Mutating a minibinder against an HpcH/HpaI aldolase/citrate lyase family protein

The target was an HpcH/HpaI aldolase/citrate lyase family protein from Planctomycetaceae.

Target sequence: MQYLFITDCPEIARYVDQCGVDRIFIDLEILGKVKRQGGKDTVISRHKPENVKKVKQAVTNAEVLVRLNPLSSRSTEEIESAIEQGADCLMLPMFRSLEEVEWFCQRVDSRAKVVPLVETVGAMNQLEQIVQVPGVSQIHIGLNDLHLDLELNFMFELMSNGMVEKMATICKHAGIPFGIGGVSTMDQGLVSGKMVLSEHARLGSEWVILSRSFHQRATTLDELQSRIDLNAEIQKVNQIYQTLLGRSQFEIEQDKQALYSAINGIAFRNRSERNAS

Starting binder sequence: SEADDFKLMQKFIKELTILLEKAKNGEITEEDLKEIKKVYKQIMRVFKDEESFLIKALKKFMKKFDKLSNKEIINFIMLMIQYIQQDYFYKDI

Structure prediction before any mutation:
């Protein structure tokens, strides 16, 4: 299991690289995101394009993954700038068609790994063709935005309703590595990080984005180190994941049923509360 | 600060989980109800401008809090846990 950590701070990037983070996720997506996610600035990154190079220079082992804006008249400039600054991976968000992926791959021209972000109904419905596009290196399944586009009642409902498994199967048949959303710290909530990781292990997900519970919106290294022992939290995730990989088929099925029951209970309650509003 | 808010939300998930089990067992006390209200007020302080249906549902429960059945108290606690985990911890992804 590989870990993505969201930061554009070079000092944080150097530190988390040493903690075993595999990719630094620089999020440059701005266009449309405010409207799509309810206008709250808490979900919009304040990362700066000029920090891609600084982060790349700061890391030794970790790759630099950049999420660009959705395709626009400025996409050529954004792609060229990210590649020039040393981005190893480029993530295309909010695409709705095969043709958008084809255009993006042609423009990148194998100068970076292309990671289409599947977070729309159109992307999901064309995934069999998308994984065949020359230049597609990897797939990331974006649970939050995809569940909003589908008008579902809970982001993890995508796991219990079979849509994530269908996409994972498509990627595996094509020999394309994939990742699924993010993970919280392991021990808490109605759907714990451990429960989510159990489904990653069953489906063969190869990476996960470390949630806000890991980076805690720290903007300096001192802030991060005062708020979390990141090395200890990553080791905890590693130990839990190794245990999950060692499960019997019976244990795998039990964990799946526990996860799906919890997810479906939440989705049902959310539907009831939404209808009563 | 944001760091203090994060630590507080992590603490609240633990506390709400304990309160949820007490409510399922019919063991909620008047002091537990006061703690539930306190946790709600802190959550609303952090997320007062959110337009999510979860915030709307939580406000609806609080408006009639003194009249909630034990089953409704269970649902209220579960919505708070879900809100912290889903809409606070996962929102950046």
């Amino acid at each position: 299991m590989q870990y993505l950590f969201i930061t554009d701070c070079p000092e944080i990037a150097r530190y988390v690289d040493q903690c075993g983070v595999d990719r630094i996720f620089i999020d440059l997506e701005i266009l449309g995101k405010v409207k799509r996610q309810g206008g709250k600035d808490t979900v919009i990154s304040r990362h700066k394009p000029e920090n891609v190079k600084k982060v790349k220079q700061a890391v030794t082992n970790a790759e630099v993954l950049v999420r660009l804006n959705p395709l626009s008249s400025r996409s050529t400039e954004e792609i060229e700038s990210a590649i020039e600054q040393g981005a190893d991976c480029l993530m295309l968000p909010m695409f709705r068609s095969l043709e958008e992926v084809e255009w993006f791959c042609q423009r990148v021209d194998s100068r970076a790994k292309v990671v289409p972000l599947v977070e729309t109904v159109g992307a999901m419905n064309q995934l069999e063709q998308i994984v065949q596009v020359p230049g597609v290196s990897q797939i990331h399944i974006g649970l939050n935005d995809l569940h909003l586009d589908l008008e579902l009642n809970f982001m993890f409902e995508l796991m219990s309703n079979g849509m994530v498994e269908k996409m994972a199967t498509i990627c595996k048949h094509a020999g394309i590595p994939f990742g699924i959303g993010g993970v919280s710290t392991m021990d808490q909530g109605l759907v714990s990080g451990k429960m989510v990781l159990s489904e990653h292990a069953r489906l063969g997900s190869e990476w996960v984005i470390l949630s806000r519970s890991f980076h805690q919106r720290a903007t300096t290294l001192d802030e991060l180190q005062s708020r979390i022992d990141l090395n200890a939290e990553i080791q905890k995730v590693n130990q839990i994941y190794q245990t999950l990989l060692g499960r019997s088929q019976f244990e795998i099925e039990q964990d799946k049923q526990a996860l799906y029951s919890a997810i479906n209970g939440i989705a049902f309650r959310n539907r009831s509360e939404r209808n009563a509003s | 600060s944001e760091a203090d808010d994060f630590k507080l939300m992590q603490k609240f998930i633990k506390e709400l989980t304990i309160l949820l089990e007490k409510a399922k067992n019919g063991e909620i006390t008047e002091e537990d109800l006061k703690e539930i209200k306190k946790v709600y007020k802190q959550i609303m302080r952090v997320f007062k401008d959110e337009e999510s249906f979860l915030i709307k549902a939580l406000k609806k429960f609080m408006k009639k809090f003194d009249k909630l059945s034990n089953k409704e108290i269970i649902n209220f606690i579960m919505l708070m846990i879900q809100y912290i985990q889903q809409d606070y911890f996962y929102k950046d992804i």

All structures and outcomes described here were computed, and none was measured by experiment.

Trial 1 made Phe53→Ser/Ile93→Tyr in the starting design, the first template. The binder's Phe53, in helix 3, lay against target Asn270, Glu273 and Arg274, and its terminal Ile93 against target Gly181, Gly182, Ile209 and Ser211. The predicted effect was weaker binding, and the template was kept. The variant could not be placed on the target with confidence, so its contacts offered no explanation, and neither mutation could be singled out.

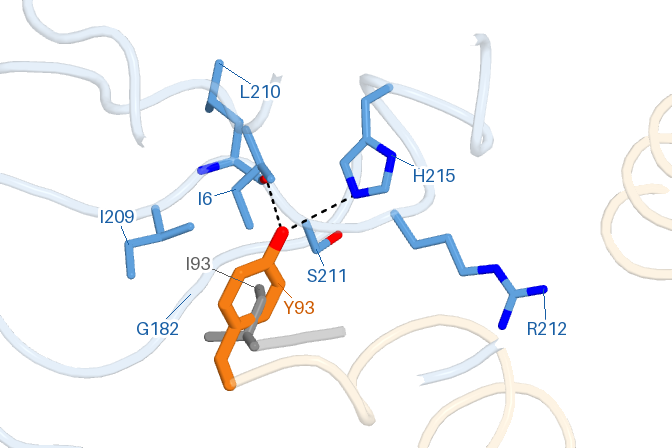
Ile93→Tyr, with the old side chain gray, the new one orange and target residues blue, including Gly182, Ile209 and Ser211. The close-ups each come from a single predicted structure, whose polar contacts are dashed; the discussion ignores those that don't recur across predictions.

Trial 2 made Ala3→Gln in helix 1, where the alanine touched target Arg227. In short, predicted binding was about the same, and the template stayed. Gln3 also rested on Arg227, so the longer side chain seemed to be tolerated without adding anything.

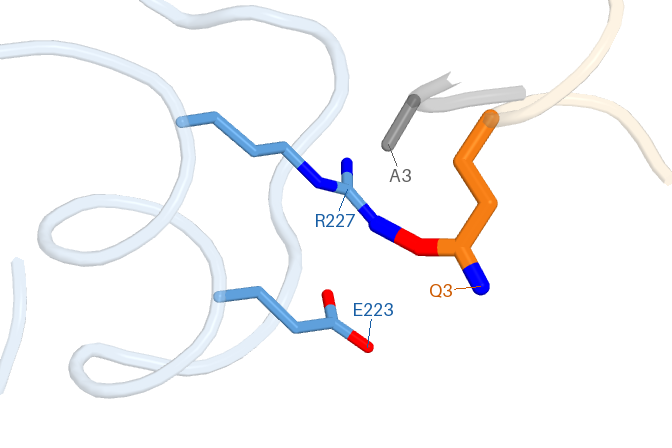
Ala3→Gln beside target Glu223 and Arg227.

Trial 3 made Phe53→Leu, replacing the ring that lay along target Asn270, Glu273 and Arg274. The computed affinity trailed that of the template, and the mutation was dropped. Leu53 kept only the contact with Arg274. Leucine is also hydrophobic, but it probably lacked the breadth to cover this stretch of target helix.

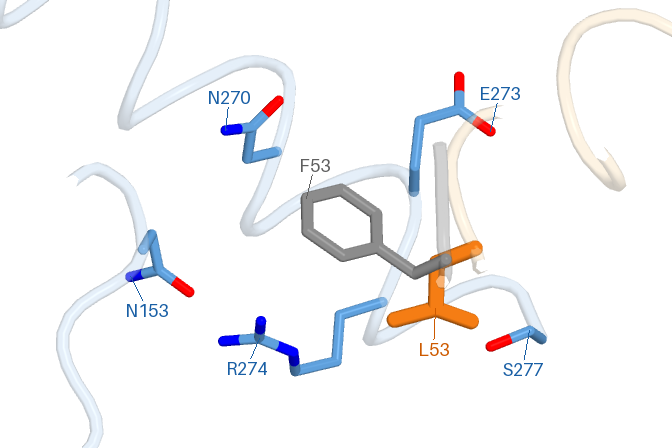
Phe53→Leu with target Asn270, Glu273 and Arg274.

Trial 4 made Lys60→Arg in helix 3, where the lysine only grazed target Ala276. With arginine in place, the target was predicted to be engaged better, and this variant became the template. Arg60 formed a salt bridge with target Glu273, hydrogen-bonded to that residue's backbone and settled against Ala276. Its broad guanidinium group probably reached side chain and backbone together more easily than lysine's amine could.

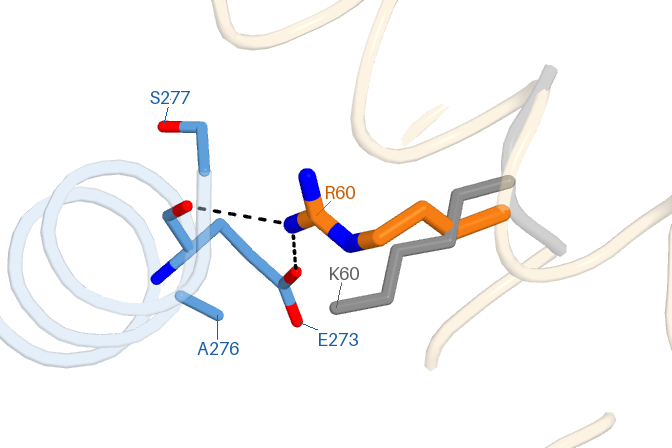
Lys60→Arg near target Glu273, Ala276 and Ser277.

Trial 5 made Ile13→Phe in helix 1, where the isoleucine touched target Gln188. The variant ranked above the template in predicted binding and replaced it. Phe13 covered target Gly189 as well as Gln188, suggesting that a flat ring suited the exposed backbone of this loop. Further along the binder helix, Ala3 gained a contact with target Glu223 and a backbone hydrogen bond to target Arg227, while Asp4 formed a salt bridge with that arginine.

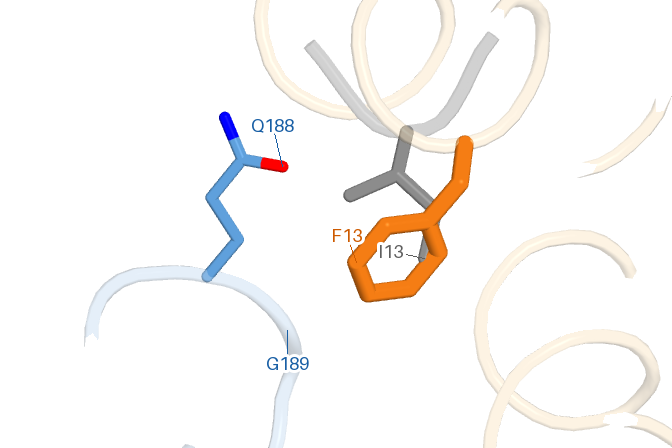
Ile13→Phe beside target Gln188 and Gly189.

Trial 6 made Ala3→His, changing the alanine that now met both target Glu223 and Arg227. The variant was expected to associate less readily than the template and was set aside. His3 touched and hydrogen-bonded to Arg227, but the Glu223 contact and the salt bridge from binder Asp4 disappeared. The ring may have crowded the close fit that had formed around the alanine.

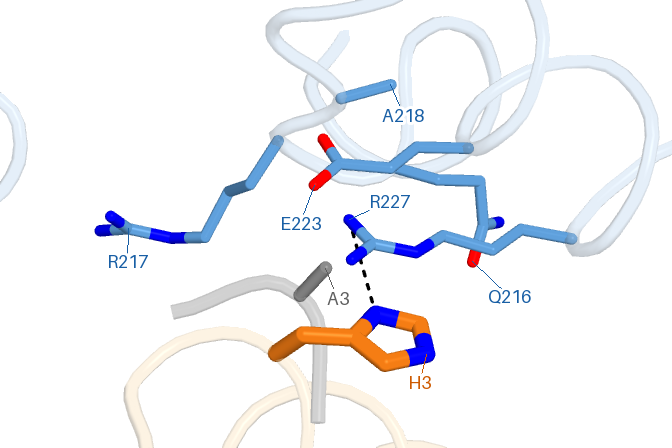
Ala3→His among target Arg217, Glu223 and Arg227.

Trial 7 made Phe6→Tyr in helix 1, where the ring sat against target Arg212, Ser213, Gln216 and Arg217. The modelled effect was much weaker binding, so phenylalanine stayed. Tyr6 hydrogen-bonded to the backbone of Ser213 but lost Arg217, and binder Ala3 and Asp4 lost the contacts gained in trial 5. Making room for the hydroxyl may have shifted helix 1, at a cost well beyond the value of the new bond.

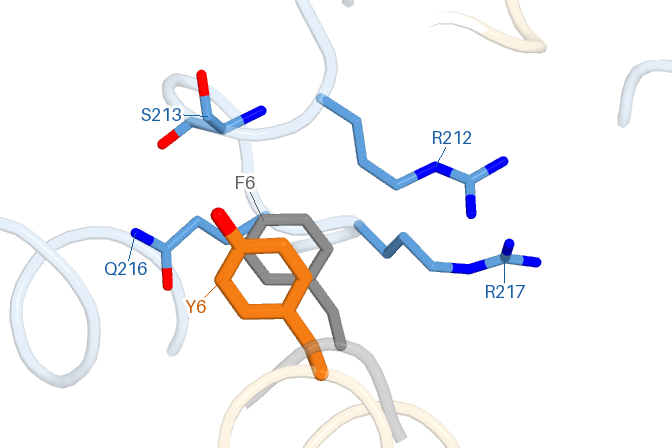
Phe6→Tyr with target Arg212, Ser213, Gln216 and Arg217.

Trial 8 made Leu54→Phe in helix 3, where the leucine scarcely reached target Asn270. In brief, the prediction was worse binding, and the template stood. Phe54 made fuller contact with Asn270, but binder Leu79 lost target Arg269, and binder Lys91 lost its salt bridge with target Asp41. The added bulk may have disturbed how the rest of the binder sat.

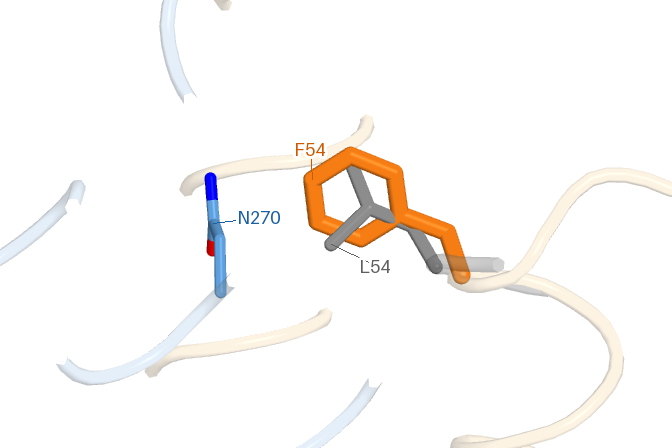
Leu54→Phe next to target Asn270.

Trial 9 made Phe53→Gln/Gln86→Met. Phe53 covered target Asn270, Glu273 and Arg274, while Gln86, in helix 4, touched target Phe154. The predicted affinity fell far short of the template's, and the pair was dropped. Met86 reached target Phe156 as well as Phe154, but Gln53 only brushed target Arg274 and Ser277, and binder Ala3 and Asp4 again lost contacts. Removal of the ring was a plausible cause, given trial 3, although methionine was never tested alone.

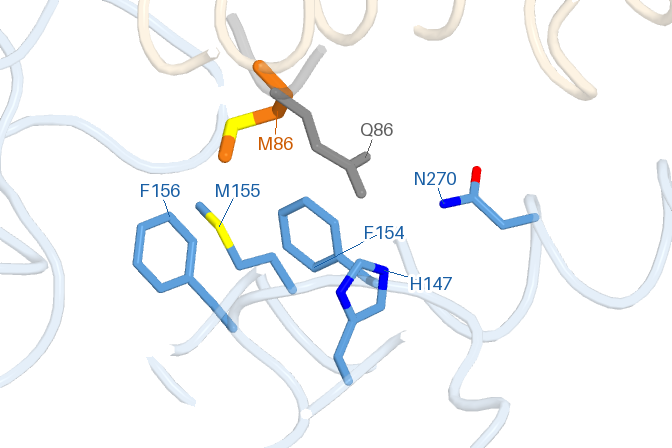
Gln86→Met near target Phe154, Met155 and Phe156.

Trial 10 made Asp4→Glu/Tyr88→Gln. Asp4 held the salt bridge with target Arg227, and the backbone of Tyr88, in helix 4, hydrogen-bonded to target Arg212. With both mutations in place, modelled engagement was poorer than the template's, and neither was kept. Glu4 had no lasting target contact, and Gln88 only skimmed target Arg212 and Ser213. Keeping the negative charge did not preserve the salt bridge, though either mutation could have caused the decline.

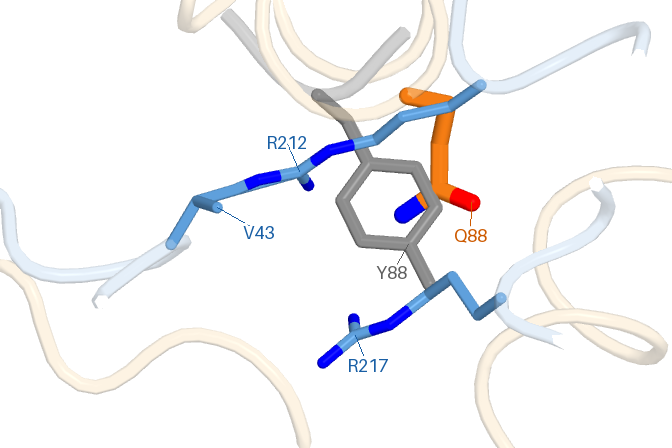
Tyr88→Gln with target Val43, Arg212 and Arg217.

Trial 11 made Ala3→Glu, at the alanine lying against target Glu223 and Arg227. The variant ranked below the template in computed binding and was discarded. Glu3 still touched Arg227 but brought its negative charge close to Glu223. Repulsion was a likely reason, since the similarly sized, neutral glutamine had been tolerated, albeit on an earlier template.

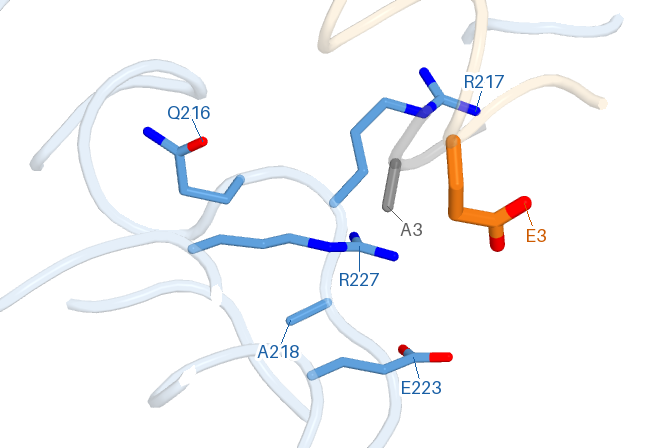
Ala3→Glu among target Arg217, Glu223 and Arg227.

Trial 12 made Tyr88→Glu, at the residue whose backbone bonded to target Arg212. This variant was predicted to associate less readily, leaving the template unchanged. Glu88 formed salt bridges with target Arg212 and Arg217, while binder Ala3 and Asp4 lost the links to target Glu223 and Arg227 gained in trial 5. The new charge pairs apparently did not make up for the missing ring and the loosened helix 1.

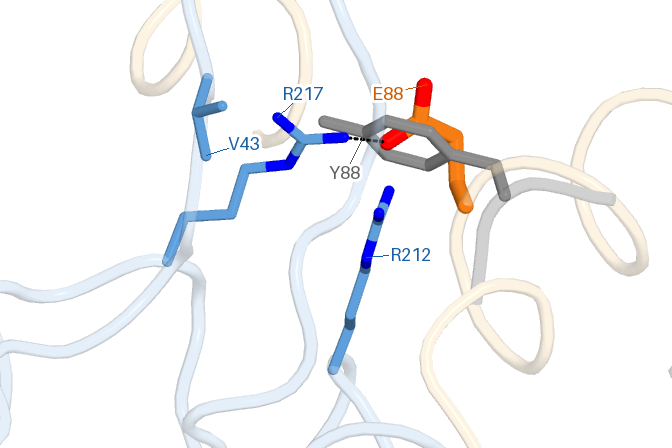
Tyr88→Glu with target Val43, Arg212 and Arg217.

Trial 13 made Glu2→Ile in helix 1, where the glutamate lay against target Arg217 and formed a salt bridge with it. The expected effect was far weaker binding, and the mutation was not kept. Ile2 still touched Arg217 but could not pair with its charge, and binder Ala3 and Asp4 lost contacts once more. A branched hydrophobic side chain probably suited this charged patch poorly.

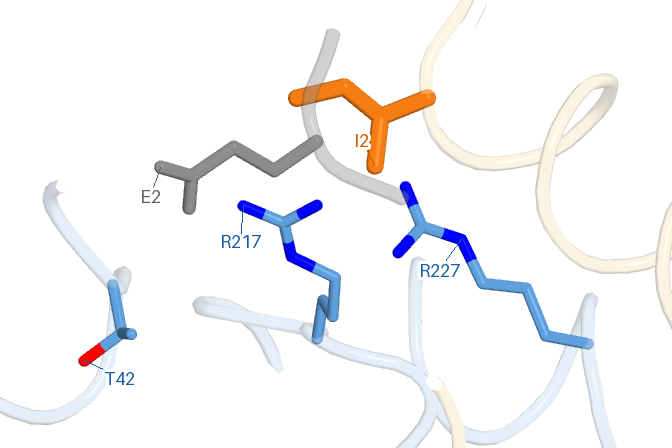
Glu2→Ile near target Thr42, Arg217 and Arg227.

Trial 14 made Leu54→Phe/Leu79→Arg. Leu54 lightly touched target Asn270, and Leu79, in helix 4, rested on target Arg269 and Glu273. The short version was worse predicted binding, so the template remained. Arg79 hydrogen-bonded to Asn270, Phe54 found no stable partner, and binder Arg60 lost its hold on the Glu273 backbone and on target Ala276. Because Leu54→Phe had already been unfavorable alone, the arginine's own effect was unclear.

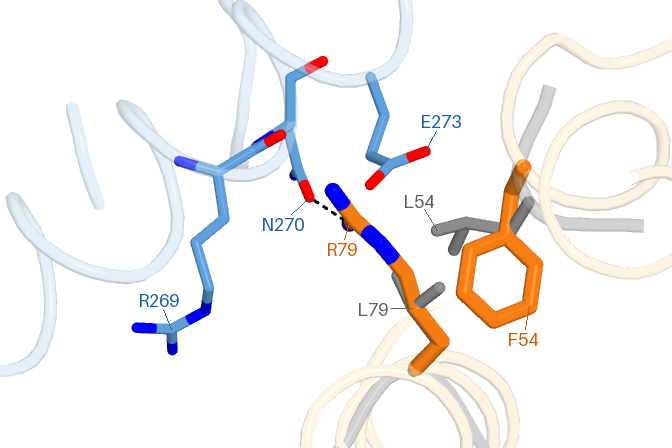
Leu54→Phe/Leu79→Arg with target Arg269, Asn270 and Glu273.

Trial 15 made Thr17→Asn/Phe61→Lys. Thr17, in helix 1, had no consistent target contact, and Phe61, in helix 3, only just reached target Glu273. The computed affinity exceeded that of the template, and both mutations were carried forward. Asn17 lay against target Gln188 and hydrogen-bonded to the backbone of target Gly189. Lys61 formed a salt bridge with Glu273, which also gained a hydrogen bond from binder Asn75, although its backbone lost the one from binder Arg60. Each new side chain found a complementary polar partner, so either or both may have helped.

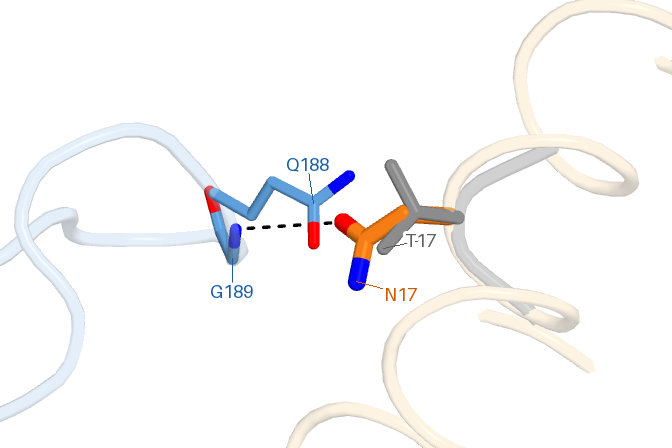
Thr17→Asn beside target Gln188 and Gly189.

Trial 16 made Asn75→Tyr/Gln86→Asn in helix 4. Asn75 hydrogen-bonded to target Glu273, and Gln86 at this point touched target Phe154 and Phe156. With the pair in place, the target was predicted to be engaged better than by the template, and both were kept. Tyr75 retained the hydrogen bond while lying against target Arg269 and Glu273, and the shorter Asn86 touched only Phe154. Binder Gln85 and Phe89 gained contacts with target Ser184. The added ring, a reseated helix 4 or both could have accounted for the gain.

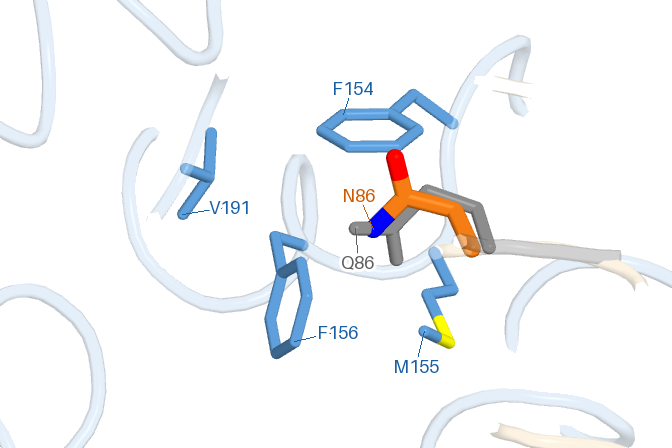
Gln86→Asn near target Phe154, Met155, Phe156 and Val191.

The best design overall came from trial 16 and carried Ile13→Phe/Thr17→Asn/Lys60→Arg/Phe61→Lys/Asn75→Tyr/Gln86→Asn. Its predicted binding was far better than that of the starting design, and its interface was modelled with confidence.

Final binder sequence: SEADDFKLMQKFFKELNILLEKAKNGEITEEDLKEIKKVYKQIMRVFKDEESFLIKALKRKMKKFDKLSNKEIIYFIMLMIQYIQNDYFYKDI

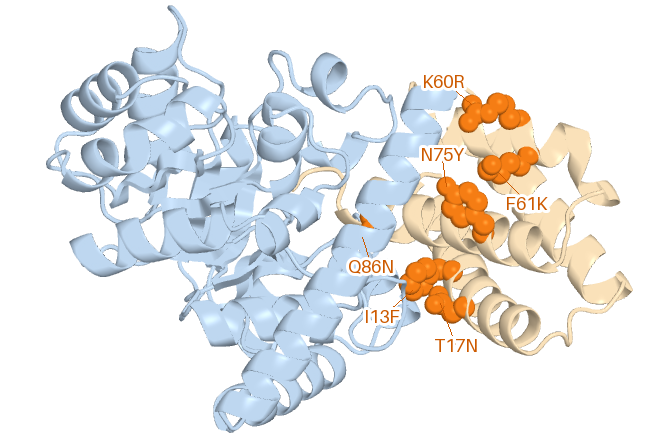
The whole final complex, with the target pale blue, the binder pale orange and the side chains that differ from the start as orange spheres.

Along the target helix bearing Glu273, the predictions favored a binder that surrounded this glutamate with positive charges and aromatic rings. Binder Arg60 and Phe53 had the support of single mutations, whereas Lys61 and Tyr75 each arrived as half of a favorable pair. At the target's Gln188 and Gly189 loop, they favored an aromatic ring at binder position 13 and possibly a hydrogen-bonding amide at 17.

Facing the target's arginines at 212, 217 and 227, the predictions favored leaving the start of binder helix 1 as it was, with acidic Glu2 and Asp4, a small Ala3 and phenylalanine at 6. At the binder's other end, Gln85 and Tyr90 bonded to target Ser184, Phe89 and Asp92 held target Arg212, and Ile93 lay against target Gly181, Gly182, Ile209 and Ser211. These also carried the modelled interface, though none was mutated alone.

The binder changes to avoid, by these predictions, were removing the ring at 53, or placing isoleucine at 2, histidine or glutamate at 3, tyrosine at 6, phenylalanine at 54 or glutamate at 88. Several of these made an attractive local contact while others came apart, most often around target Glu223 and Arg227. The favored designs added contacts while leaving that end of the interface in place.